Q: What surface of the target does this binder cover?

A: It covers a mostly helical face of a DNA mimic protein DMP19 C-terminal domain-containing protein from Pseudomonadota, where hydrophobic and charged side chains mingle. The binder is a nanobody. All structures and outcomes here come from computation, and none from measurement.

Q: The target sequence is: MKGAGWTLDALSDEDQQLVALWRMEADINNGGFMQFQCNWGDPTCQLALRALQAMGAMQTHAILAGMRGLLDRLEDDPAIEELADLYDALSEDEQQALEAFEDAYFERPEDLARLGLLHFGAERL

The starting nanobody is: QVQLVESGGGLVQAGGSLRLSCTASGRTSGITEMAWFRQAPGKERDRVSAIWTVVGATWYHDSVKGRFTISRDNAKNTVYLQMNSLKPEDTAVYYCAARDGFEPGSYGSFDYWGQGTQVTVSS

Predicted starting complex, target first:
Amino acid sequence: MKGAGWTLDALSDEDQQLVALWRMEADINNGGFMQFQCNWGDPTCQLALRALQAMGAMQTHAILAGMRGLLDRLEDDPAIEELADLYDALSEDEQQALEAFEDAYFERPEDLARLGLLHFGAERL
Amino acid sequence: QVQLVESGGGLVQAGGSLRLSCTASGRTSGITEMAWFRQAPGKERDRVSAIWTVVGATWYHDSVKGRFTISRDNAKNTVYLQMNSLKPEDTAVYYCAARDGFEPGSYGSFDYWGQGTQVTVSS
């Protein structure tokens, strides 16, 4: 993942997946799913989903896919331009669901470092 | 592929109750969300309720909150919609839908749909 300066497009597909996983981990741990989505957008989220599936991290995959699905109702809302808009647009039910998903994520259902090593190889992690 | 089969629709008087069922069969292990939609004649299809199957969280449209309850049978790949205090404006074809986490599409899309079940609420 070294050498690519500004966009993921310059990286191989496997390196794009690794970067997406790293962004997922860093941002969800720091500020939750909405921070991850706001900082990197849906293309990075979809790359992370592909990586999780390829690694066999199927519980983490289901959690991330579920969190992505919370944005379904908000997809076409023109009032959503920044992170604060996303939080304000969630209904009470959606906020509770997001909390439940994030709790499940932080329970660490899979060892992502081990699965990533097995799938992508030691030199890439 | 996943197949969704709804049942439980029918004719009921205002104030009455119905319970809809939707059973998923096939490759169901990737389903992350199941939802109920409804479409009245001449109107767009509206999302009524949803359940996020991984965590069991639920969502309800404001027009049905407190009257409708979505639930899931943990063992049977079946979701239910308990509809209480029914009103004539609840009259519609009700559709079950499911989102597959292995086949992420654009936002707003559900991957699988049932054929629909008619609910008619007479005044």
């Amino acid at each position: 993942m070294k050498g690519a300066g500004w966009t993921l497009d310059a990286l191989s597909d496997e390196d794009q997946q690794l970067v997406a996983l790293w962004r997922m981990e860093a941002d969800i741990n720091n500020g939750g799913f909405m921070q991850f989505q706001c900082n990197w957008g849906d293309p990075t989220c979809q790359l992370a989903l592909r990586a999780l599936q390829a690694m066999g991290a199927m519980q983490t995959h289901a959690i991330l896919a579920g969190m992505r699905g919370l944005l379904d109702r908000l997809e076409d809302d023109p009032a959503i331009e920044e992170l604060a808009d996303l939080y304000d647009a969630l209904s009470e039910d959606e906020q509770q669901a997001l909390e439940a998903f994030e709790d499940a994520y932080f329970e660490r259902p899979e060892d992502l470092a081990r699965l990533g090593l097995l799938h992508f190889g030691a030199e890439r992690l | 592929q996943v197949q969704l089969v709804e049942s439980g629709g029918g004719l009921v008087q205002a104030g009455g109750s119905l319970r809809l069922s939707c059973t998923a069969s096939g490759r169901t292990s990737g389903i992350t969300e199941m939802a109920w939609f409804r479409q009245a004649p001449g109107k767009e299809r509206d999302r009524v309720s949803a359940i996020w199957t991984v965590v069991g969280a639920t969502w309800y449209h404001d027009s049905v909150k407190g009257r409708f309850t979505i639930s899931r049978d943990n063992a049977k790949n079946t979701v239910y919609l308990q509809m209480n205090s029914l009103k004539p404006e609840d009259t519609a074809v009700y559709y079950c839908a499911a989102r597959d986490g292995f086949e992420p599409g654009s936002y707003g899309s559900f991957d699988y749909w049932g054929q629909g079940t008619q609910v008619t609420v007479s005044s």

With each chain numbered sequentially, rather than by an antibody scheme, where do they meet?

A: In the binder's CDR2, W52, V54, V55 and A57 cover a hydrophobic patch formed by target A62, L70, A97, A100 and F101. Framework R47 and K65 form salt bridges with target D72 and D93, respectively. CDR3 reaches from target M58 and H61 to the acidic D42, D72 and E75.

Q: Is R99Y+F102L+P104I predicted to bind better than the starting design, worse, or the same?

A: Far worse. In the starting CDR3, R99 forms a salt bridge with target D72, F102 rests against target Q53, M58 and H61, and P104 grazes target Q46 and R68. The candidate has no reliable modelled placement. Losing the charge pair is a plausible cause, but the three substitutions cannot be separated here.

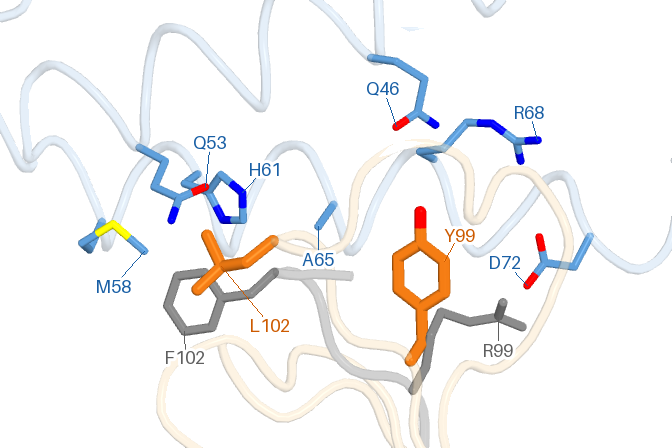
F102L and R99Y are shown near target Q53, M58, H61 and D72, with old side chains gray, new ones orange and target residues blue. The close-ups each come from a single predicted structure, whose polar contacts are dashed; a bond that most other predictions lack is treated as absent in the text.

Q: If T58H+P104F+Y107T were the only difference from the start, would predicted binding remain the same?

A: No, it would fall sharply. CDR2's T58 and CDR3's P104 make only glancing contact, but CDR3's Y107 hydrogen-bonds to target Q37 and D42 and lies against R68, L71, D72 and E75. Threonine is probably too short to fill that site, though the new contacts are too uncertain to tell.

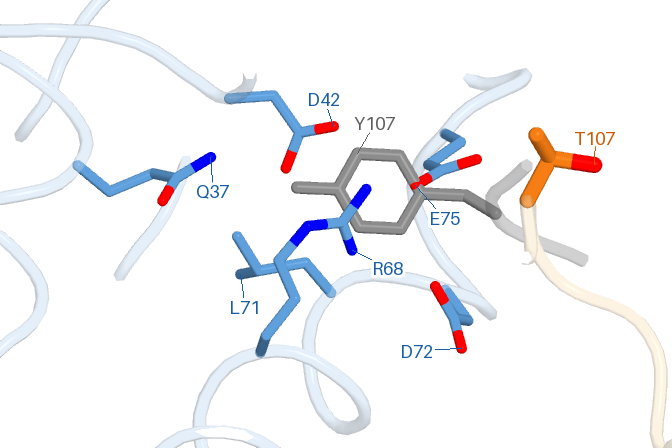
Y107T is shown with target Q37, D42, R68, L71, D72 and E75.

Q: Does F102W+Y107Q+F110W give the target a stronger predicted partner?

A: No, a much weaker one. Two CDR3 rings grow, including F110 at the edge of target D72, while the well-connected Y107 ring disappears. No dependable binding arrangement emerges, so crowding and lost packing both remain possible.

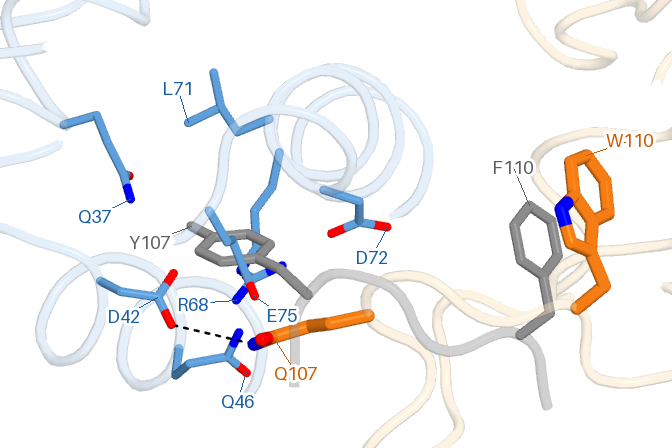
Y107Q and F110W appear near target D42, R68, D72 and E75.

Q: Is the binder improved by F110P?

A: It appears not; predicted binding hardly changes. F110 only brushes target D72, and proline makes no consistent contact. The backbone hydrogen bond from binder G108 to D72 also goes, suggesting that neither it nor the ring is essential. The starting design remains the incumbent, the best so far.

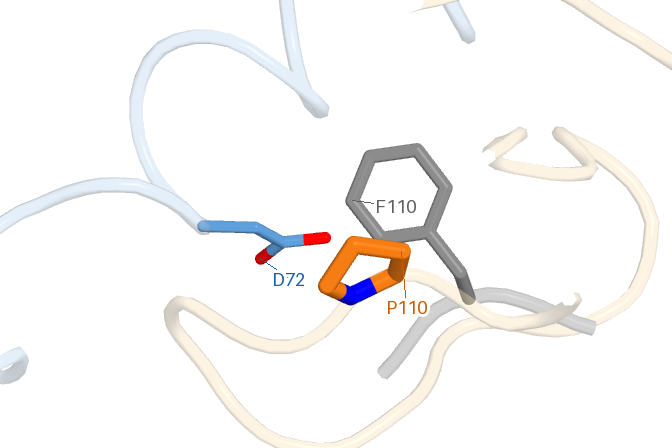
F110P is shown beside target D72.

Q: Would G101Y+S109Y+F110G be expected to bind less well than the incumbent?

A: Yes, far weaker binding is predicted. These CDR3 positions originally skim the target, G101 at H61 and A65, the other two at D72. The candidate cannot be placed reliably. Adding two bulky rings and relocating a flexible glycine may distort the loop, but the contacts do not settle it.

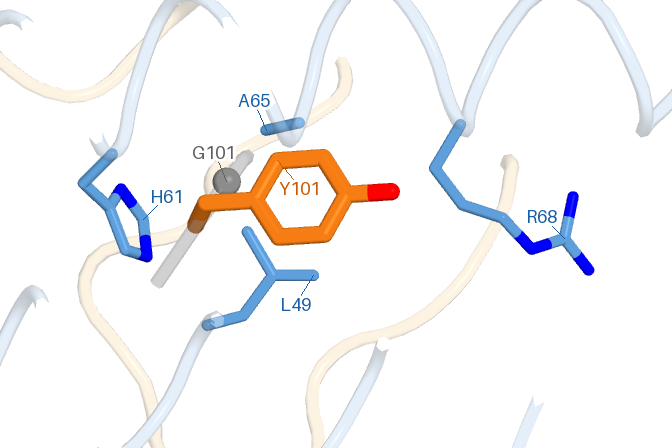
G101Y appears with target L49, H61, A65 and R68.

Q: Is R99F alone predicted to be better, worse, or the same for binding?

A: Far worse. Arginine lies against target D72 and pairs with its negative charge, which phenylalanine cannot do. The candidate has no trustworthy placement, but this single substitution suggests that position 99 needs to complement the aspartate.

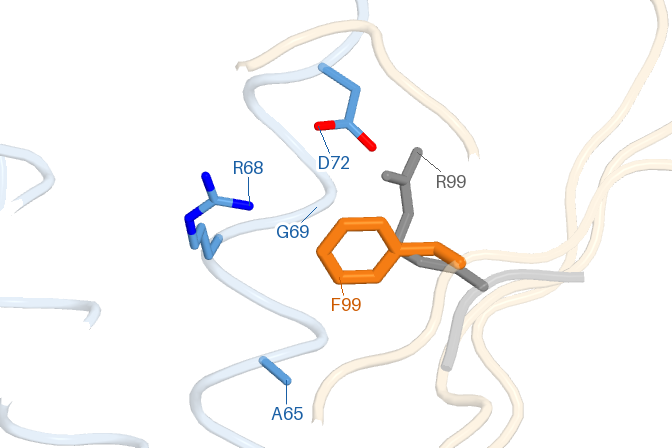
R99F is shown with target A65, R68, G69 and D72.

Q: If W52Y were the only difference, would predicted binding remain the same?

A: No, it is expected to increase, and this candidate becomes the incumbent. In CDR2, tyrosine sits against target L70, A97 and F101, just as tryptophan does. The smaller ring may fit this hydrophobic patch more comfortably, though the unchanged contacts do not explain the gain.

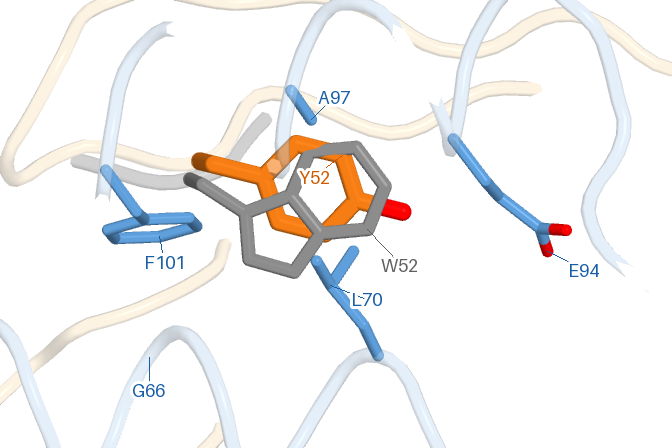
W52Y appears among target G66, L70, E94, A97 and F101.

Q: Does adding T58V+R99Q+Y107F give the target a stronger partner?

A: No, a much weaker one is predicted, with no clear bound arrangement. Binder T58 only grazes target D93. Glutamine, however, removes the charge that R99 offers target D72, and phenylalanine lacks the hydroxyl with which Y107 can hydrogen-bond to target D42. Either loss could contribute.

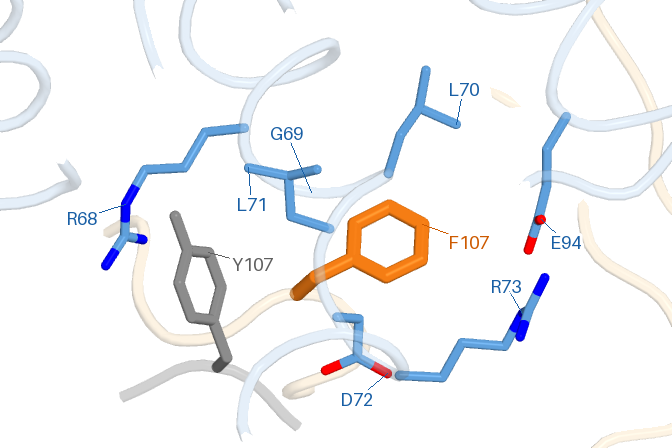
Y107F is shown near target R68, L71 and D72, with the variant laid onto the earlier design's pose.

Q: Is the binder improved by F102H+Y107E+G108Y?

A: It appears not; predicted binding worsens. All three CDR3 positions loosen. Histidine merely skims target Q53, M58 and H61, whereas F102 presses on the latter two. Glutamate trades Y107's broad contacts for a light touch on target D72, and Y108 loses glycine's backbone hydrogen bond to that residue. The blame cannot be divided from this candidate alone.

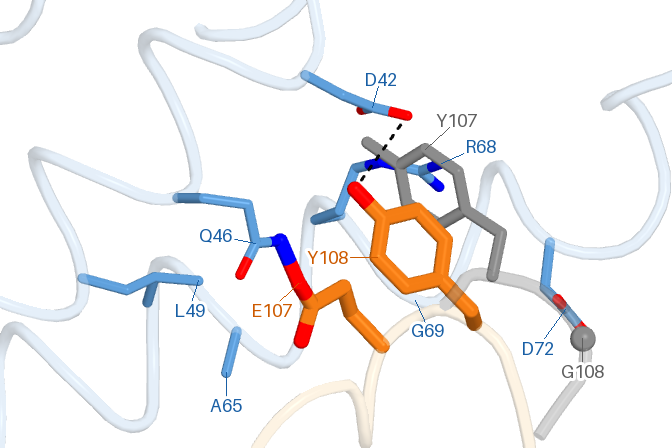
Y107E and G108Y appear near target D42, R68 and D72, with the old binder laid onto the new pose.

Q: Would the Y107R candidate be expected to bind less well than the incumbent?

A: No, comparable binding is predicted, so the incumbent stays. Arginine replaces the hydrogen bond to target D42 with a salt bridge and lies along L71, D72 and E75, while binder F102 gains packing against target Q53. The nearby positive charge of target R68 may offset these benefits.

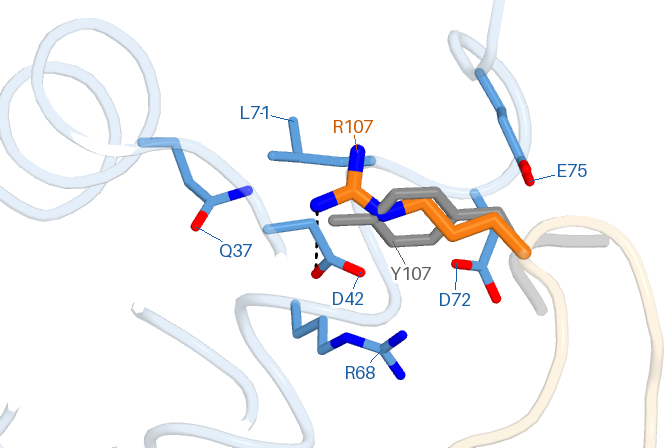
Y107R is shown with target D42, R68, L71, D72 and E75.

Q: Is Y52R+T58V+G108Y predicted to bind better, worse, or the same?

A: Far worse. Binder Y52 gives up its ring on target L70, A97 and F101 for a charged side chain, probably a poor match for that patch. T58 has little contact to lose, while replacing G108 could strain the backbone beside target D72. Without a reliable placement, these remain inferences.

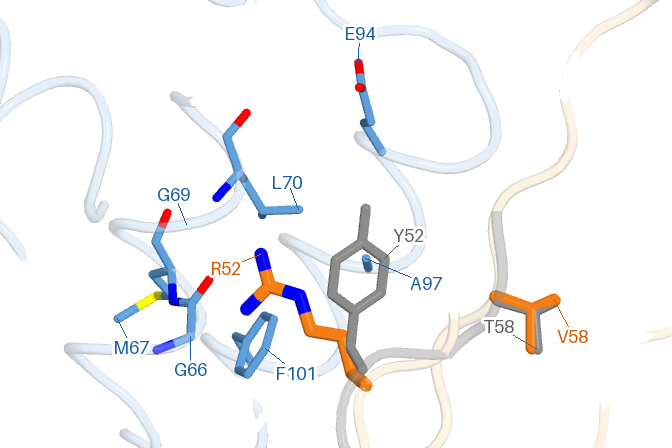
Y52R and T58V appear near target L70, E94, A97 and F101, with the variant laid onto the earlier design's pose.

Q: If F102L were the only difference, would predicted binding remain the same?

A: Yes, about the same, and it is not carried forward. Phenylalanine rests on target M58 and H61, while leucine only brushes them and Q53. Close aromatic packing here seems dispensable.

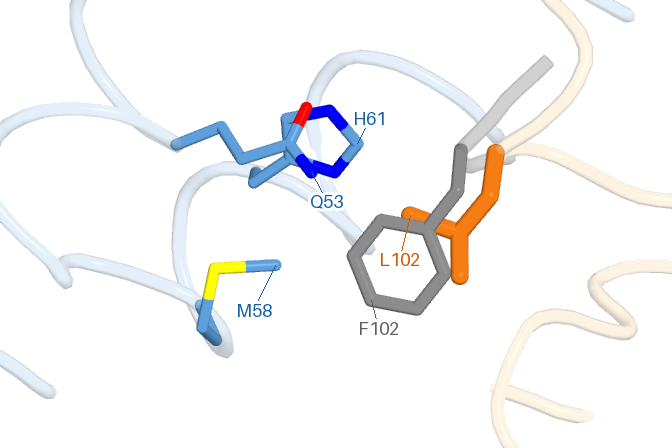
F102L is shown with target Q53, M58 and H61.

Q: Does Y107E alone give the target a stronger partner?

A: No, a weaker one is predicted. Tyrosine's packing and its hydrogen bonds to target D42 and E75 give way to faint contact with R68 and D72. The target's surrounding carboxylates probably repel glutamate, which fits arginine being tolerated here.

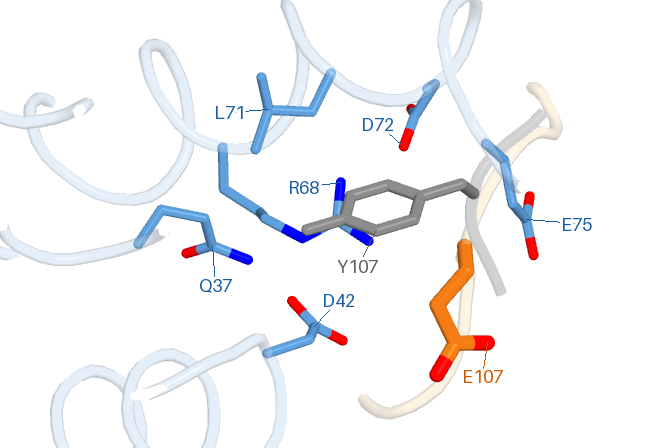
Y107E appears among target D42, R68, D72 and E75.

Q: Is the binder improved by Y52F?

A: It appears not; predicted binding worsens greatly. Only a hydroxyl is removed from the ring facing target L70, A97 and F101, yet the candidate has no dependable placement. Tyrosine and tryptophan both carry a polar group that phenylalanine lacks, which may matter. Neither shows a hydrogen bond to the target, however, so the contacts leave this unexplained.

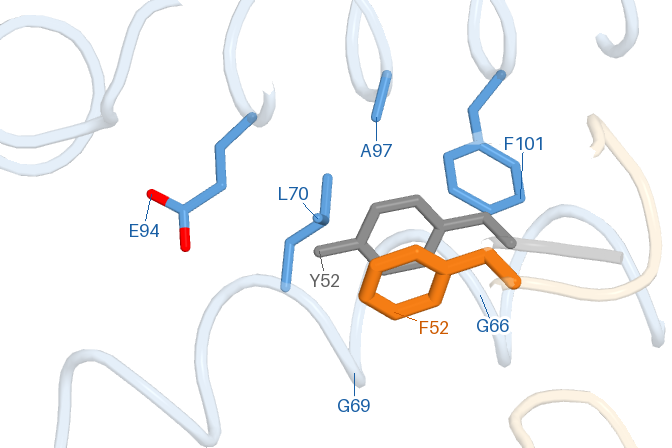
Y52F is shown with target L70, E94, A97 and F101.

Q: Would P104I+Y107R+F110Y be expected to bind less well than the incumbent?

A: No; better binding is predicted, and all three CDR3 substitutions join W52Y in the incumbent. I104 rests against target Q46, whereas proline meets L49. R107 replaces tyrosine's hydrogen bonds with salt bridges to target D42, D72 and E75, and hydrogen-bonds to the backbone of R68 despite their like charges. Binder F102 gains packing on target Q53, while position 110 has no consistent contact before or after. Since Y107R alone changes little, its companions may help seat it among the acids, but no single substitution earns the credit.

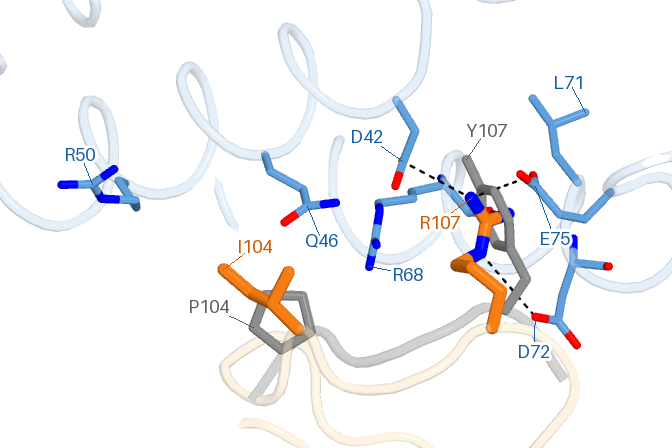
Y107R and P104I appear with target D42, Q46, R68, D72 and E75.

Q: Is R99K predicted to bind better than this incumbent, worse, or the same?

A: About the same, so arginine stays. Lysine keeps the salt bridge to target D72, loses the packing against it and adds a hydrogen bond to the backbone of target G69. Set beside R99F, this suggests that positive charge matters more than exact shape.

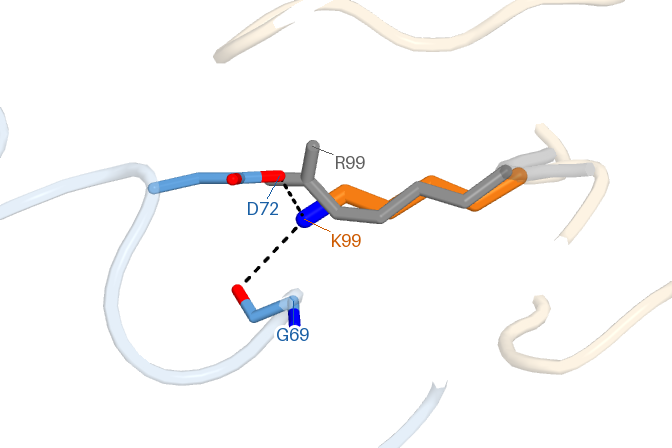
R99K is shown with target G69 and D72.

Q: Which design is best overall?

A: The one carrying W52Y+P104I+Y107R+F110Y. It is predicted to bind far better than the start, with moderate confidence in its modelled interface.

Its sequence is: QVQLVESGGGLVQAGGSLRLSCTASGRTSGITEMAWFRQAPGKERDRVSAIYTVVGATWYHDSVKGRFTISRDNAKNTVYLQMNSLKPEDTAVYYCAARDGFEIGSRGSYDYWGQGTQVTVSS

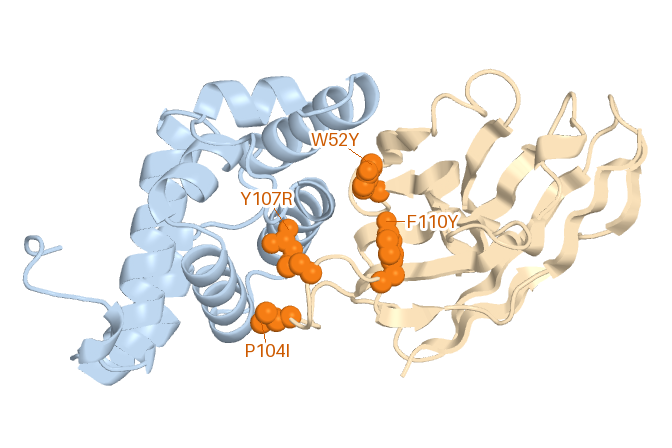
The whole final complex is shown with the target pale blue, the binder pale orange and the substituted side chains as orange spheres.

Q: What does this target want from a binder?

A: The predictions favor a covered hydrophobic patch and positive charge facing the acids. On target L70, A97 and F101, binder position 52 does best with tyrosine, ahead of tryptophan. Binder V54, V55 and A57 extend that packing, and W59, Y60 and K65 meet target D93, though none of these is varied.

In CDR3, they favor arginine or lysine at 99, opposite target D72. Binder position 107 accepts tyrosine or arginine, with the best result from arginine alongside I104 and Y110. Position 102 tolerates leucine, and 110 tolerates proline.

They argue against phenylalanine at 52, losing the charge at 99 and placing an acid at 107. Less certainly, since it is seen only in combinations, they also discourage bulky replacements for the binder's glycines at 101 and 108.